Minibinder design against a cupin type-2 domain protein

The target is a cupin type-2 domain-containing protein from leotiomyceta.

Target sequence: MSVKRSIIASTPLPLLPGYENRLIRLEFPPGVEGAVHSHPVIGLGYVVSGEHYSQWEGGEMEYYKAGDMFLDRALEKHVHTSNPSKTEPLVIIISYVIKIGEANITAL

Starting binder, 72 residues: SDEIKDKAIEKLIKFIRKLAKKLGSKEVEEYAEEAIENAKELAKKNKDKAIIILIPTASELLQLLKFKIMNQ

Predicted structure:
């Protein structure tokens, strides 16, 4: 089982021409760990339901639960992302402010 | 729960206002307050919809502030 990913909204930005706000929904099935990756821009995330572990290269393991906000860092290696629950899916949404047409994730 | 979502909405509103004030633009503050008003209205029916408005709003202001700081 892998991370399920969809774009739930893309909205042009009145304050930043040429950019869009891209809202991504991620679902981690029970026990799933995401692949190592990086992002070209920051992302503001929110845990809709479940629990989330996150670690950036050189940093400590971060823990988030439903209702928590978190930041995805730009240009840093996201070395660990996971759903620790063996029974419940993790659902998060993340907003990226990004140039129209640019990918929000880079596989590593 | 509704309590978790209420706290998240309150935190997002405070964060948005803080970001808008730091940006120091009347246009940005008006934009932020319109988004907050819309989110508060939606929260009467569906708090998830309010959060879906507030997260992107906070994200945009945060990115604008990052650009301002990086260009100083």
């Amino acid at each position: 089982m892998s991370v399920k990913r969809s774009i739930i909204a893309s909205t042009p930005l009145p304050l930043l021409p040429g950019y869009e706000n891209r809202l991504i929904r991620l679902e981690f099935p029970p026990g799933v760990e995401g692949a190592v990756h990086s992002h070209p821009v920051i992302g503001l995330g929110y845990v809709v339901s479940g629990e989330h572990y996150s670690q950036w290269e050189g940093g400590e393991m971060e823990y988030y639960k439903a209702g928590d906000m978190f930041l995805d860092r730009a240009l840093e290696k996201h070395v660990h992302t996971s759903n620790p629950s063996k029974t419940e899916p993790l659902v998060i949404i993340i907003s990226y402010v990004i140039k129209i047409g640019e990918a929000n994730i880079t596989a590593l | 729960s509704d309590e978790i979502k209420d706290k998240a909405i309150e935190k997002l509103i405070k964060f948005i206002r803080k970001l808008a004030k730091k940006l120091g633009s009347k246009e940005v503050e008006e934009y932020a307050e319109e988004a907050i008003e819309n989110a508060k209205e939606l929260a009467k029916k569906n708090k998830d919809k309010a959060i879906i408005i507030l997260i992107p709003t906070a994200s945009e202001l945060l990115q604008l502030l990052k650009f301002k700081i990086m260009n100083q």

Every structure and every binding outcome on this page is inferred by computation, and nothing here has been measured.

Round 1 tries L62M. Following this mutation, the target is predicted to be bound about as well as by the best design so far, which here is the starting design, and which stays unchanged. Leu62 is on the binder's third helix, where it only grazes the target's Ile42 and Leu71. Met62 makes firmer contact with the target's Leu44 and Leu71. Both side chains are nonpolar and similar in size, which probably explains why so little changes.

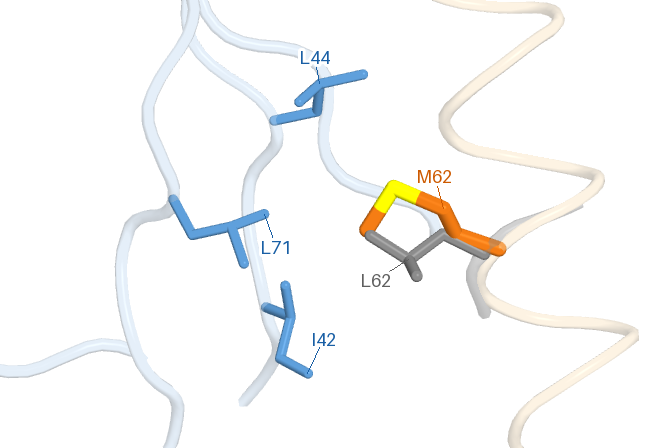
Close-up of L62M, with the old side chain in gray, the new one in orange and the target's Ile42, Leu44 and Leu71 in blue. The close-ups each come from a single predicted structure, whose polar contacts are dashed; the description keeps to bonds found in a majority of the models.

Round 2 tries A8I. On this prediction, the mutation would make binding much weaker, and the best design so far stays as it was. Ala8 is on the binder's first helix and rests against the target's Tyr46, a strand residue. With Ile8 the model no longer settles on a reliable placement at the target. A likely reason is size: isoleucine is much larger than alanine, and there may be no room for it beside the tyrosine.

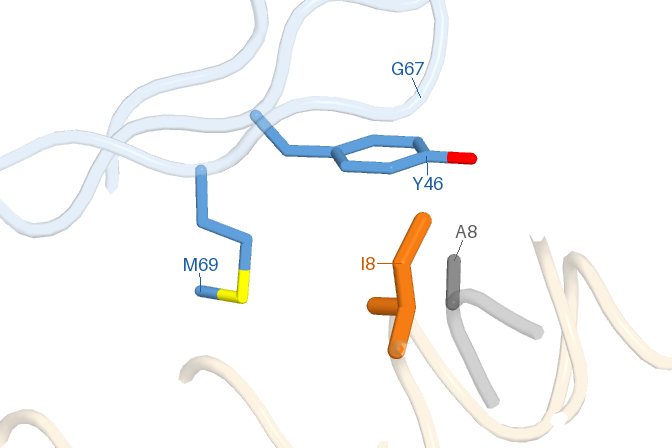
Close-up of A8I, with the target's Tyr46, Gly67 and Met69.

Round 3 tries K5F. From what the model says, this mutation likely diminishes binding by a wide margin, so it is not kept. Residue 5 is near the start of the binder's first helix, at the margin of the interface. Lys5 has only a slight contact with the target's Tyr46, and Phe5 has no more than that. Elsewhere, the binder's Ile55 loses its contact with the target's Met69. The new aromatic ring gains nothing visible, but these contacts alone don't account for so large a drop.

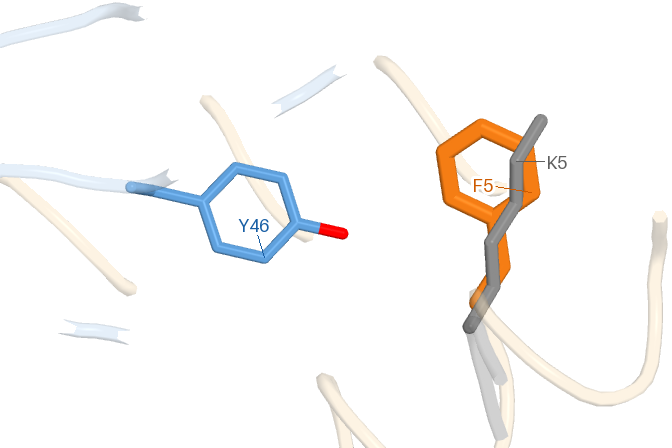
Close-up of K5F, with the target's Tyr46.

Round 4 tries P56A: probably a much worse binder, by the model's estimate, and the best design so far is still the starting one. Pro56 is on the binder's third helix. Its backbone hydrogen-bonds to the target's Asn21, and its side chain lies against the target's Leu23. Ala56 keeps the hydrogen bond but loses the leucine, probably because its side chain is too small. Nearby, the binder's Ile52 gains the target's Ile93, while Ile55, Ser59 and Lys66 lose their contacts with Met69, Leu44 and Ile42.

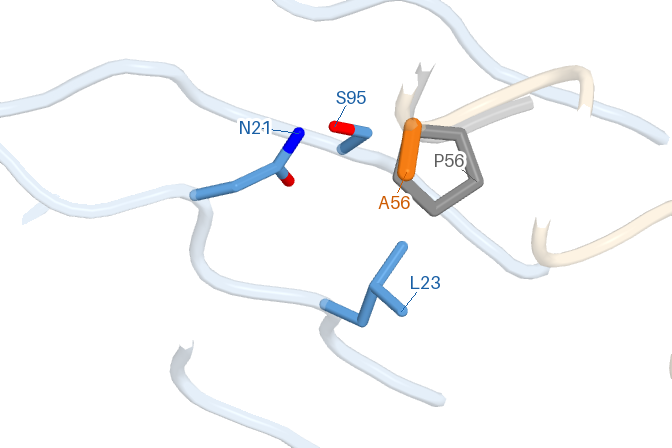
Close-up of P56A, with the target's Asn21, Leu23 and Ser95.

Round 5 combines S59Y, E60I and L64Y, all on the third helix. Now, when it comes to this trio, predicted binding to the target gets much worse, and none of the three is carried forward. Ser59 hydrogen-bonds through its side chain to both the backbone and the side chain of the target's Ser95, and it touches Leu44. Glu60 lies along the target's Leu13 and Leu15, and Leu64 along Leu15 and Leu16. With the changes, none of these positions has a dependable placement. Tyr59 is far bulkier than the small serine it replaces, which may be part of the trouble, but the round can't separate the three.

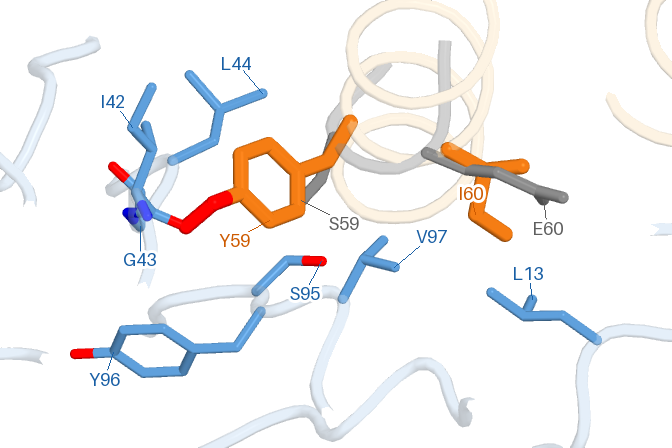
Close-up of S59Y and E60I, with the target's Leu13, Ile42, Gly43, Leu44, Ser95, Tyr96 and Val97.

Round 6 tries E27M. Following this mutation, the target is predicted to be bound worse than by the best design so far, which therefore stays in place. Glu27 is on the binder's second helix, at the edge of the interface, where it brushes the target's Leu15. Met27 brushes the same leucine just as lightly. A nonpolar side chain might be expected to suit a leucine, yet no closer contact forms, and the contacts don't explain the loss.

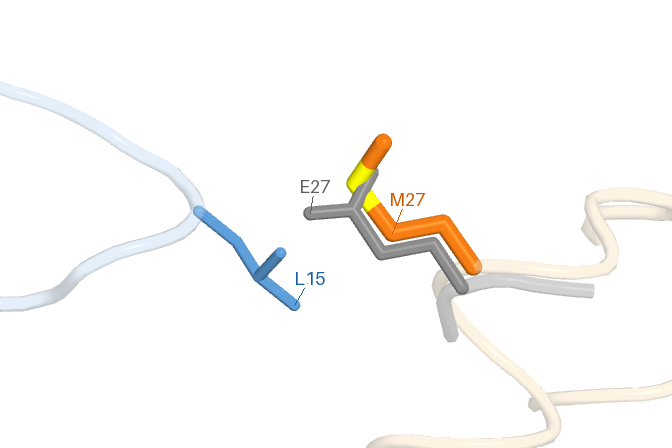
Close-up of E27M, with the target's Leu15.

Round 7 tries K11R. On this prediction, the mutation would make binding no different, and the best design so far is retained. Lys11, on the first helix, skims the target's Met69. Arg11 shifts to equally light contact with Gly67 and Asp68. Elsewhere, the binder's Ile55 gains the target's Ile93 and Phe67 loses Tyr19. Lysine and arginine are both long and positively charged, so a small effect is unsurprising.

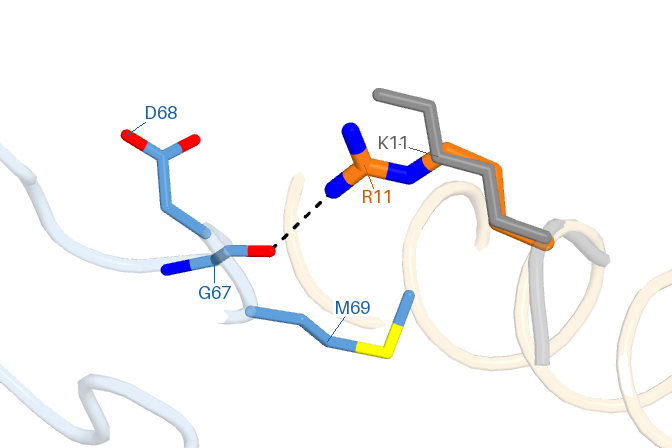
Close-up of K11R, with the target's Gly67, Asp68 and Met69.

Round 8 combines E27I, P56N and K66L. From what the model says, this set likely diminishes binding severely, and it is dropped. Before the change, Glu27 grazes the target's Leu15, Pro56 holds Asn21 through its backbone and touches Leu23, and Lys66 lies against Ile42, a loop residue. Afterwards, the model can't place any of the three with confidence. Asn56 puts a polar side chain where proline met a leucine, which may contribute, but the blame can't be divided.

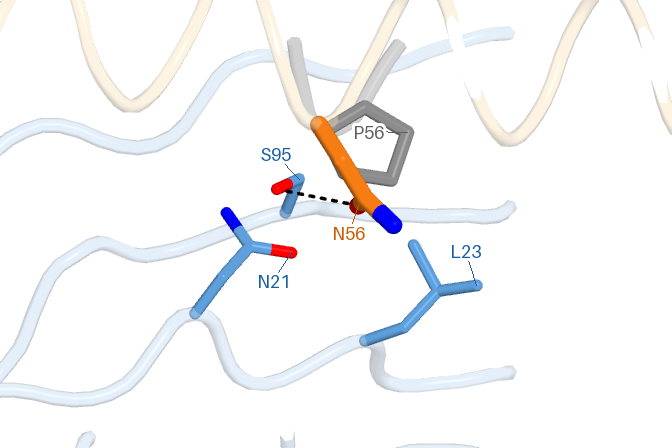
Close-up of P56N, with the target's Asn21, Leu23 and Ser95.

Round 9 combines I51V, A58D and E60K, again on the third helix: probably a much worse binder, the model suggests, so the starting design remains the best so far. Ile51 rests against the target's Tyr46, Ala58 comes close to Leu44, and Glu60 lies along Leu13 and Leu15. None of the replacements is placed reliably. Asp58 brings a negative charge close to a nonpolar leucine, a plausible problem, though the three mutations were only seen together.

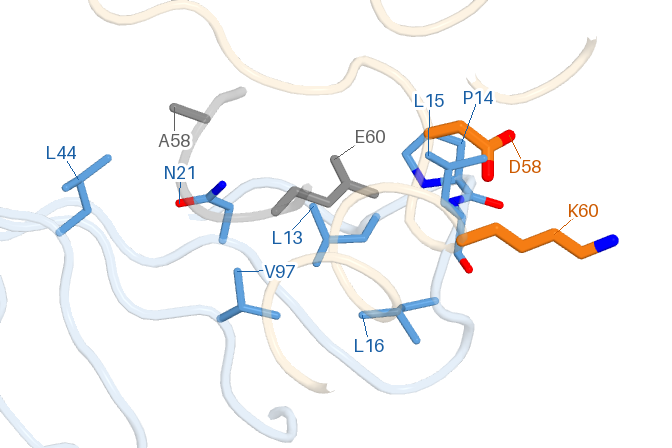
Close-up of E60K and A58D, laid onto the earlier design's pose, with the target's Leu13, Pro14, Leu15, Leu16, Asn21, Leu44 and Val97.

Round 10 combines L12F and I55R with F67N. Now, when it comes to these three, predicted binding to the target gets much worse, and the best design so far is untouched. Leu12, on the first helix, meets the target's Met69. Ile55, on the third, sits against both Tyr46 and Met69, and Phe67, near the end of that helix, touches Leu16 and Tyr19. The model finds no trustworthy position for the new side chains. Arg55 would bring a charge to a mostly nonpolar patch, which probably hurts, but its share is unknown.

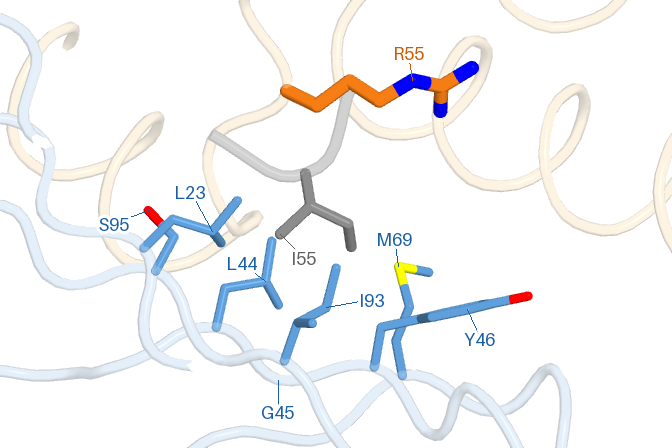
Close-up of I55R, laid onto the earlier design's pose, with the target's Leu23, Leu44, Gly45, Tyr46, Met69, Ile93 and Ser95.

Round 11 returns to residue 62 with L62Y. Following this mutation, the target is predicted to be bound far worse than by the best design so far, so Leu62 stays. Tyr62 actually makes fuller contact with the target's Ile42 and Leu71 than Leu62 does. More contact is therefore not always better. Tyrosine is larger than leucine or methionine and carries a polar hydroxyl, and one or both may be poorly tolerated here.

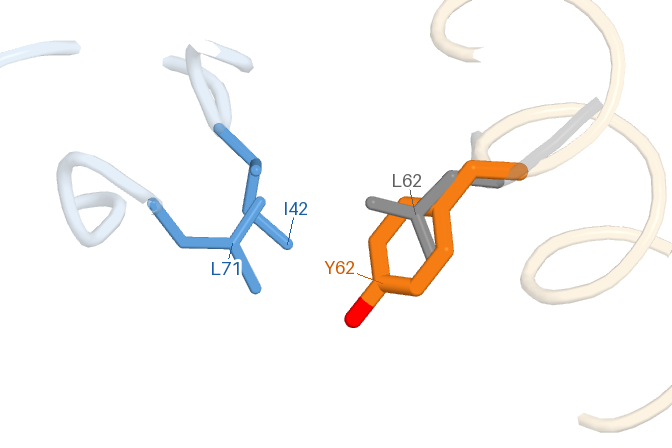
Close-up of L62Y, with the target's Ile42 and Leu71.

Round 12 tries E60L by itself. On this prediction, the mutation would make binding much weaker, and Glu60 is kept. Glu60 lies along the target's Leu13 and Leu15, both loop residues, so a nonpolar leucine looks like a natural partner. Yet the model can't place Leu60 with any confidence. The listed contacts don't say why, but the result warns against choosing a side chain only by matching it to its nearest neighbors.

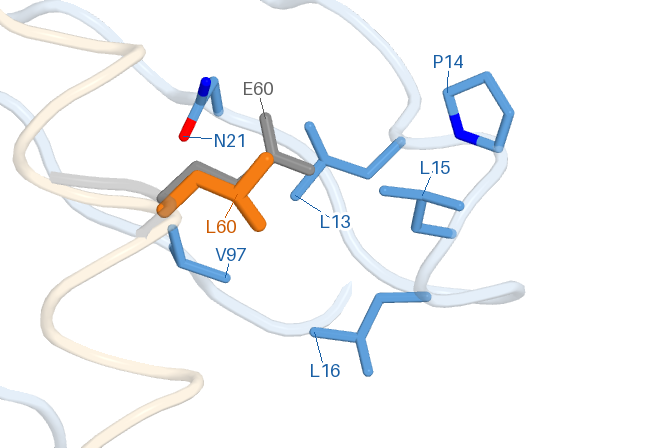
Close-up of E60L, with the target's Leu13, Pro14, Leu15, Leu16, Asn21 and Val97.

Round 13 combines I55Y, E60T and Q63S. From what the model says, this trio likely diminishes binding greatly, and the starting design is still the best so far. Ile55 sits against the target's Tyr46 and Met69, Glu60 along Leu13 and Leu15, and Gln63 against Val97, a strand residue. All three contacts become uncertain. Tyr55 is bulkier and more polar than isoleucine, a possible cause, but the round doesn't isolate it from the others.

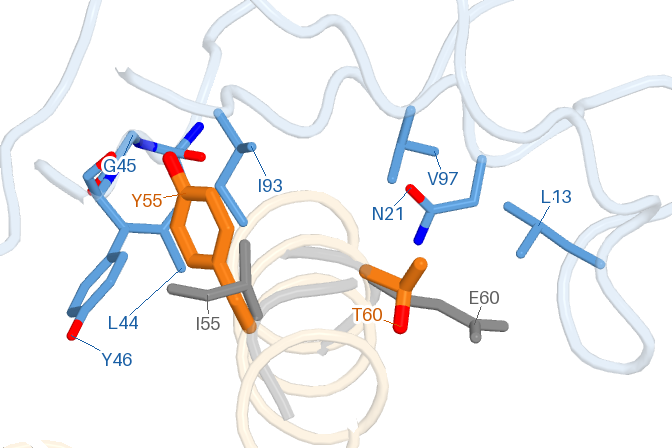
Close-up of I55Y and E60T, laid onto the earlier design's pose, with the target's Leu13, Asn21, Leu44, Gly45, Tyr46, Ile93 and Val97.

Round 14 tries F15M: probably a better binder, on the model's reading, and it becomes the best design so far. Phe15 is on the first helix and has no steady contact with the target. Met15 reaches the target's Met69, and the binder's Lys11 now meets that residue too, while Lys66 loses Ile42. The likely gain is a flexible, nonpolar side chain meeting another of its kind.

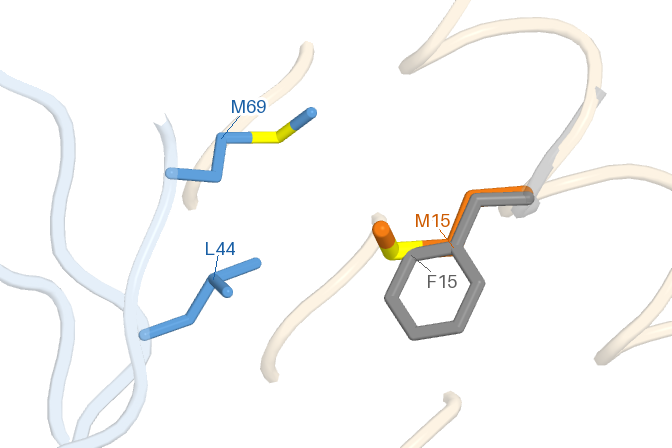
Close-up of F15M, with the target's Leu44 and Met69.

Round 15 adds P56M to the F15M design. Now, when it comes to P56M, predicted binding to the target gets better, and the best design so far carries both mutations. Pro56 touches the target's Leu23 and hydrogen-bonds to Asn21 through its backbone. Met56 keeps both and adds contact with Ala9 and with Asn21 itself. Its longer nonpolar side chain probably covers more of this strand surface.

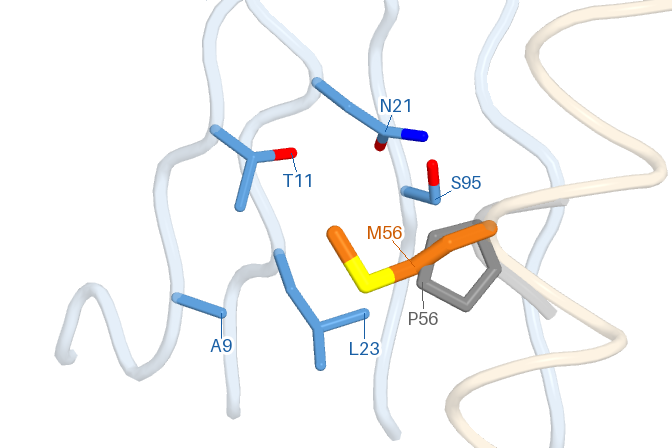
Close-up of P56M, with the target's Ala9, Thr11, Asn21, Leu23 and Ser95.

Round 16 combines S25D, M56V and N71K. Following these mutations, the target is predicted to be bound far worse than by the best design so far, so Met56 stays. Ser25, in a loop, and Asn71, near the chain's end, have no steady target contact before or after. Val56 keeps the backbone hydrogen bond and touches Asn21, but loses Ala9 and Leu23, probably because it is shorter. Nearby, Ile52 loses Leu23, and Ile55 trades Met69 for Ile93. Position 56 is the likeliest source of the loss, though not a proven one.

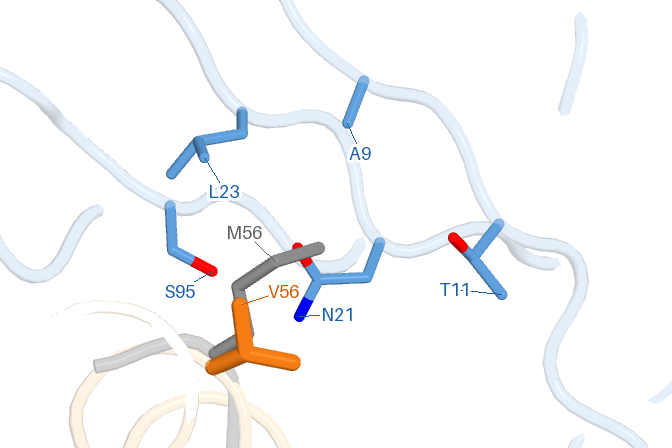
Close-up of M56V, with the target's Ala9, Thr11, Asn21, Leu23 and Ser95.

Round 17 tries M56S. On this prediction, the mutation would make binding much weaker, and it is not kept. Ser56 retains the backbone hydrogen bond to the target's Asn21, but all the side-chain contacts of Met56 go, and Ile55 loses Met69. Serine is small and polar, so it probably can't replace methionine against this surface. The backbone bond alone doesn't seem to be enough.

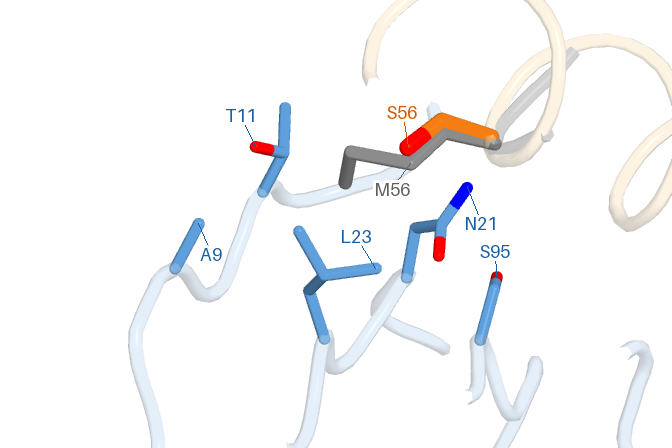
Close-up of M56S, with the target's Ala9, Thr11, Asn21, Leu23 and Ser95.

Round 18 combines E60T, Q63T and F67I. From what the model says, this set likely enhances binding, and it joins F15M and P56M in the best design so far. In that design Glu60 touches the target's Leu13 and hydrogen-bonds to Asn21, and Thr60 does both as well. Thr63 keeps Gln63's contact with Val97. Ile67 keeps Leu16 but gives up Tyr19, and the binder's Glu27 now rests against Leu15. Smaller side chains hold most of the same contacts, but which of the three helps can't be told.

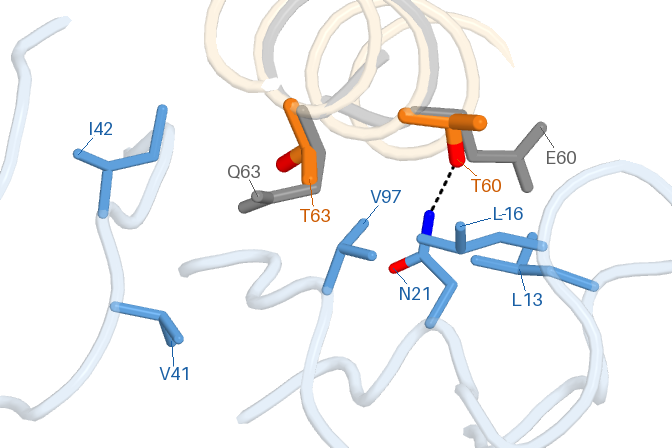
Close-up of E60T and Q63T, with the target's Leu13, Leu16, Asn21, Val41, Ile42 and Val97.

The best design overall is this one, with F15M, P56M, E60T, Q63T and F67I. It is predicted to bind far better than the starting design.

Final binder: SDEIKDKAIEKLIKMIRKLAKKLGSKEVEEYAEEAIENAKELAKKNKDKAIIILIMTASTLLTLLKIKIMNQ

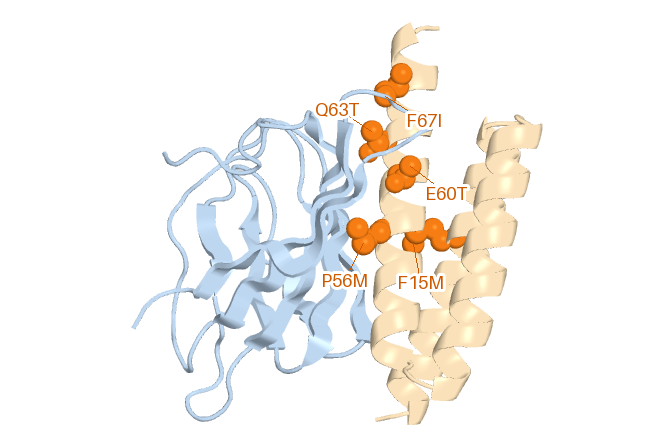
The whole final complex, with the target in pale blue, the binder in pale orange and the side chains that differ from the start as orange spheres.

What this target wants, as far as the predictions go, is a mostly nonpolar binder face with a few well-placed polar groups. The third helix carries most of it. Position 56 favors a long nonpolar side chain against the target's Ala9, Asn21 and Leu23: methionine does better than proline, while alanine and serine fall well short, as do asparagine and valine in mixed sets. Position 55 keeps isoleucine against Leu44, Tyr46 and Met69, and the sets that put arginine or tyrosine there fare badly. Position 59 keeps a small serine that hydrogen-bonds to Ser95. Position 62 accepts leucine or methionine but not tyrosine.

At position 60, leucine is strongly disfavored. Threonine appears in one poor set and one good one, so its value depends on its company or is still hidden by it. Threonine at 63 and isoleucine at 67 are favored only as part of that good set. On the first helix, Leu12 and Met15 offer nonpolar contact to Met69, position 11 takes either lysine or arginine, and position 8 should stay small beside Tyr46. On the second helix, Glu27 is better left alone than made nonpolar.

The predictions advise against bulk where the fit is close, against short or polar side chains at position 56, and against assuming that an added contact or a greasier side chain must help.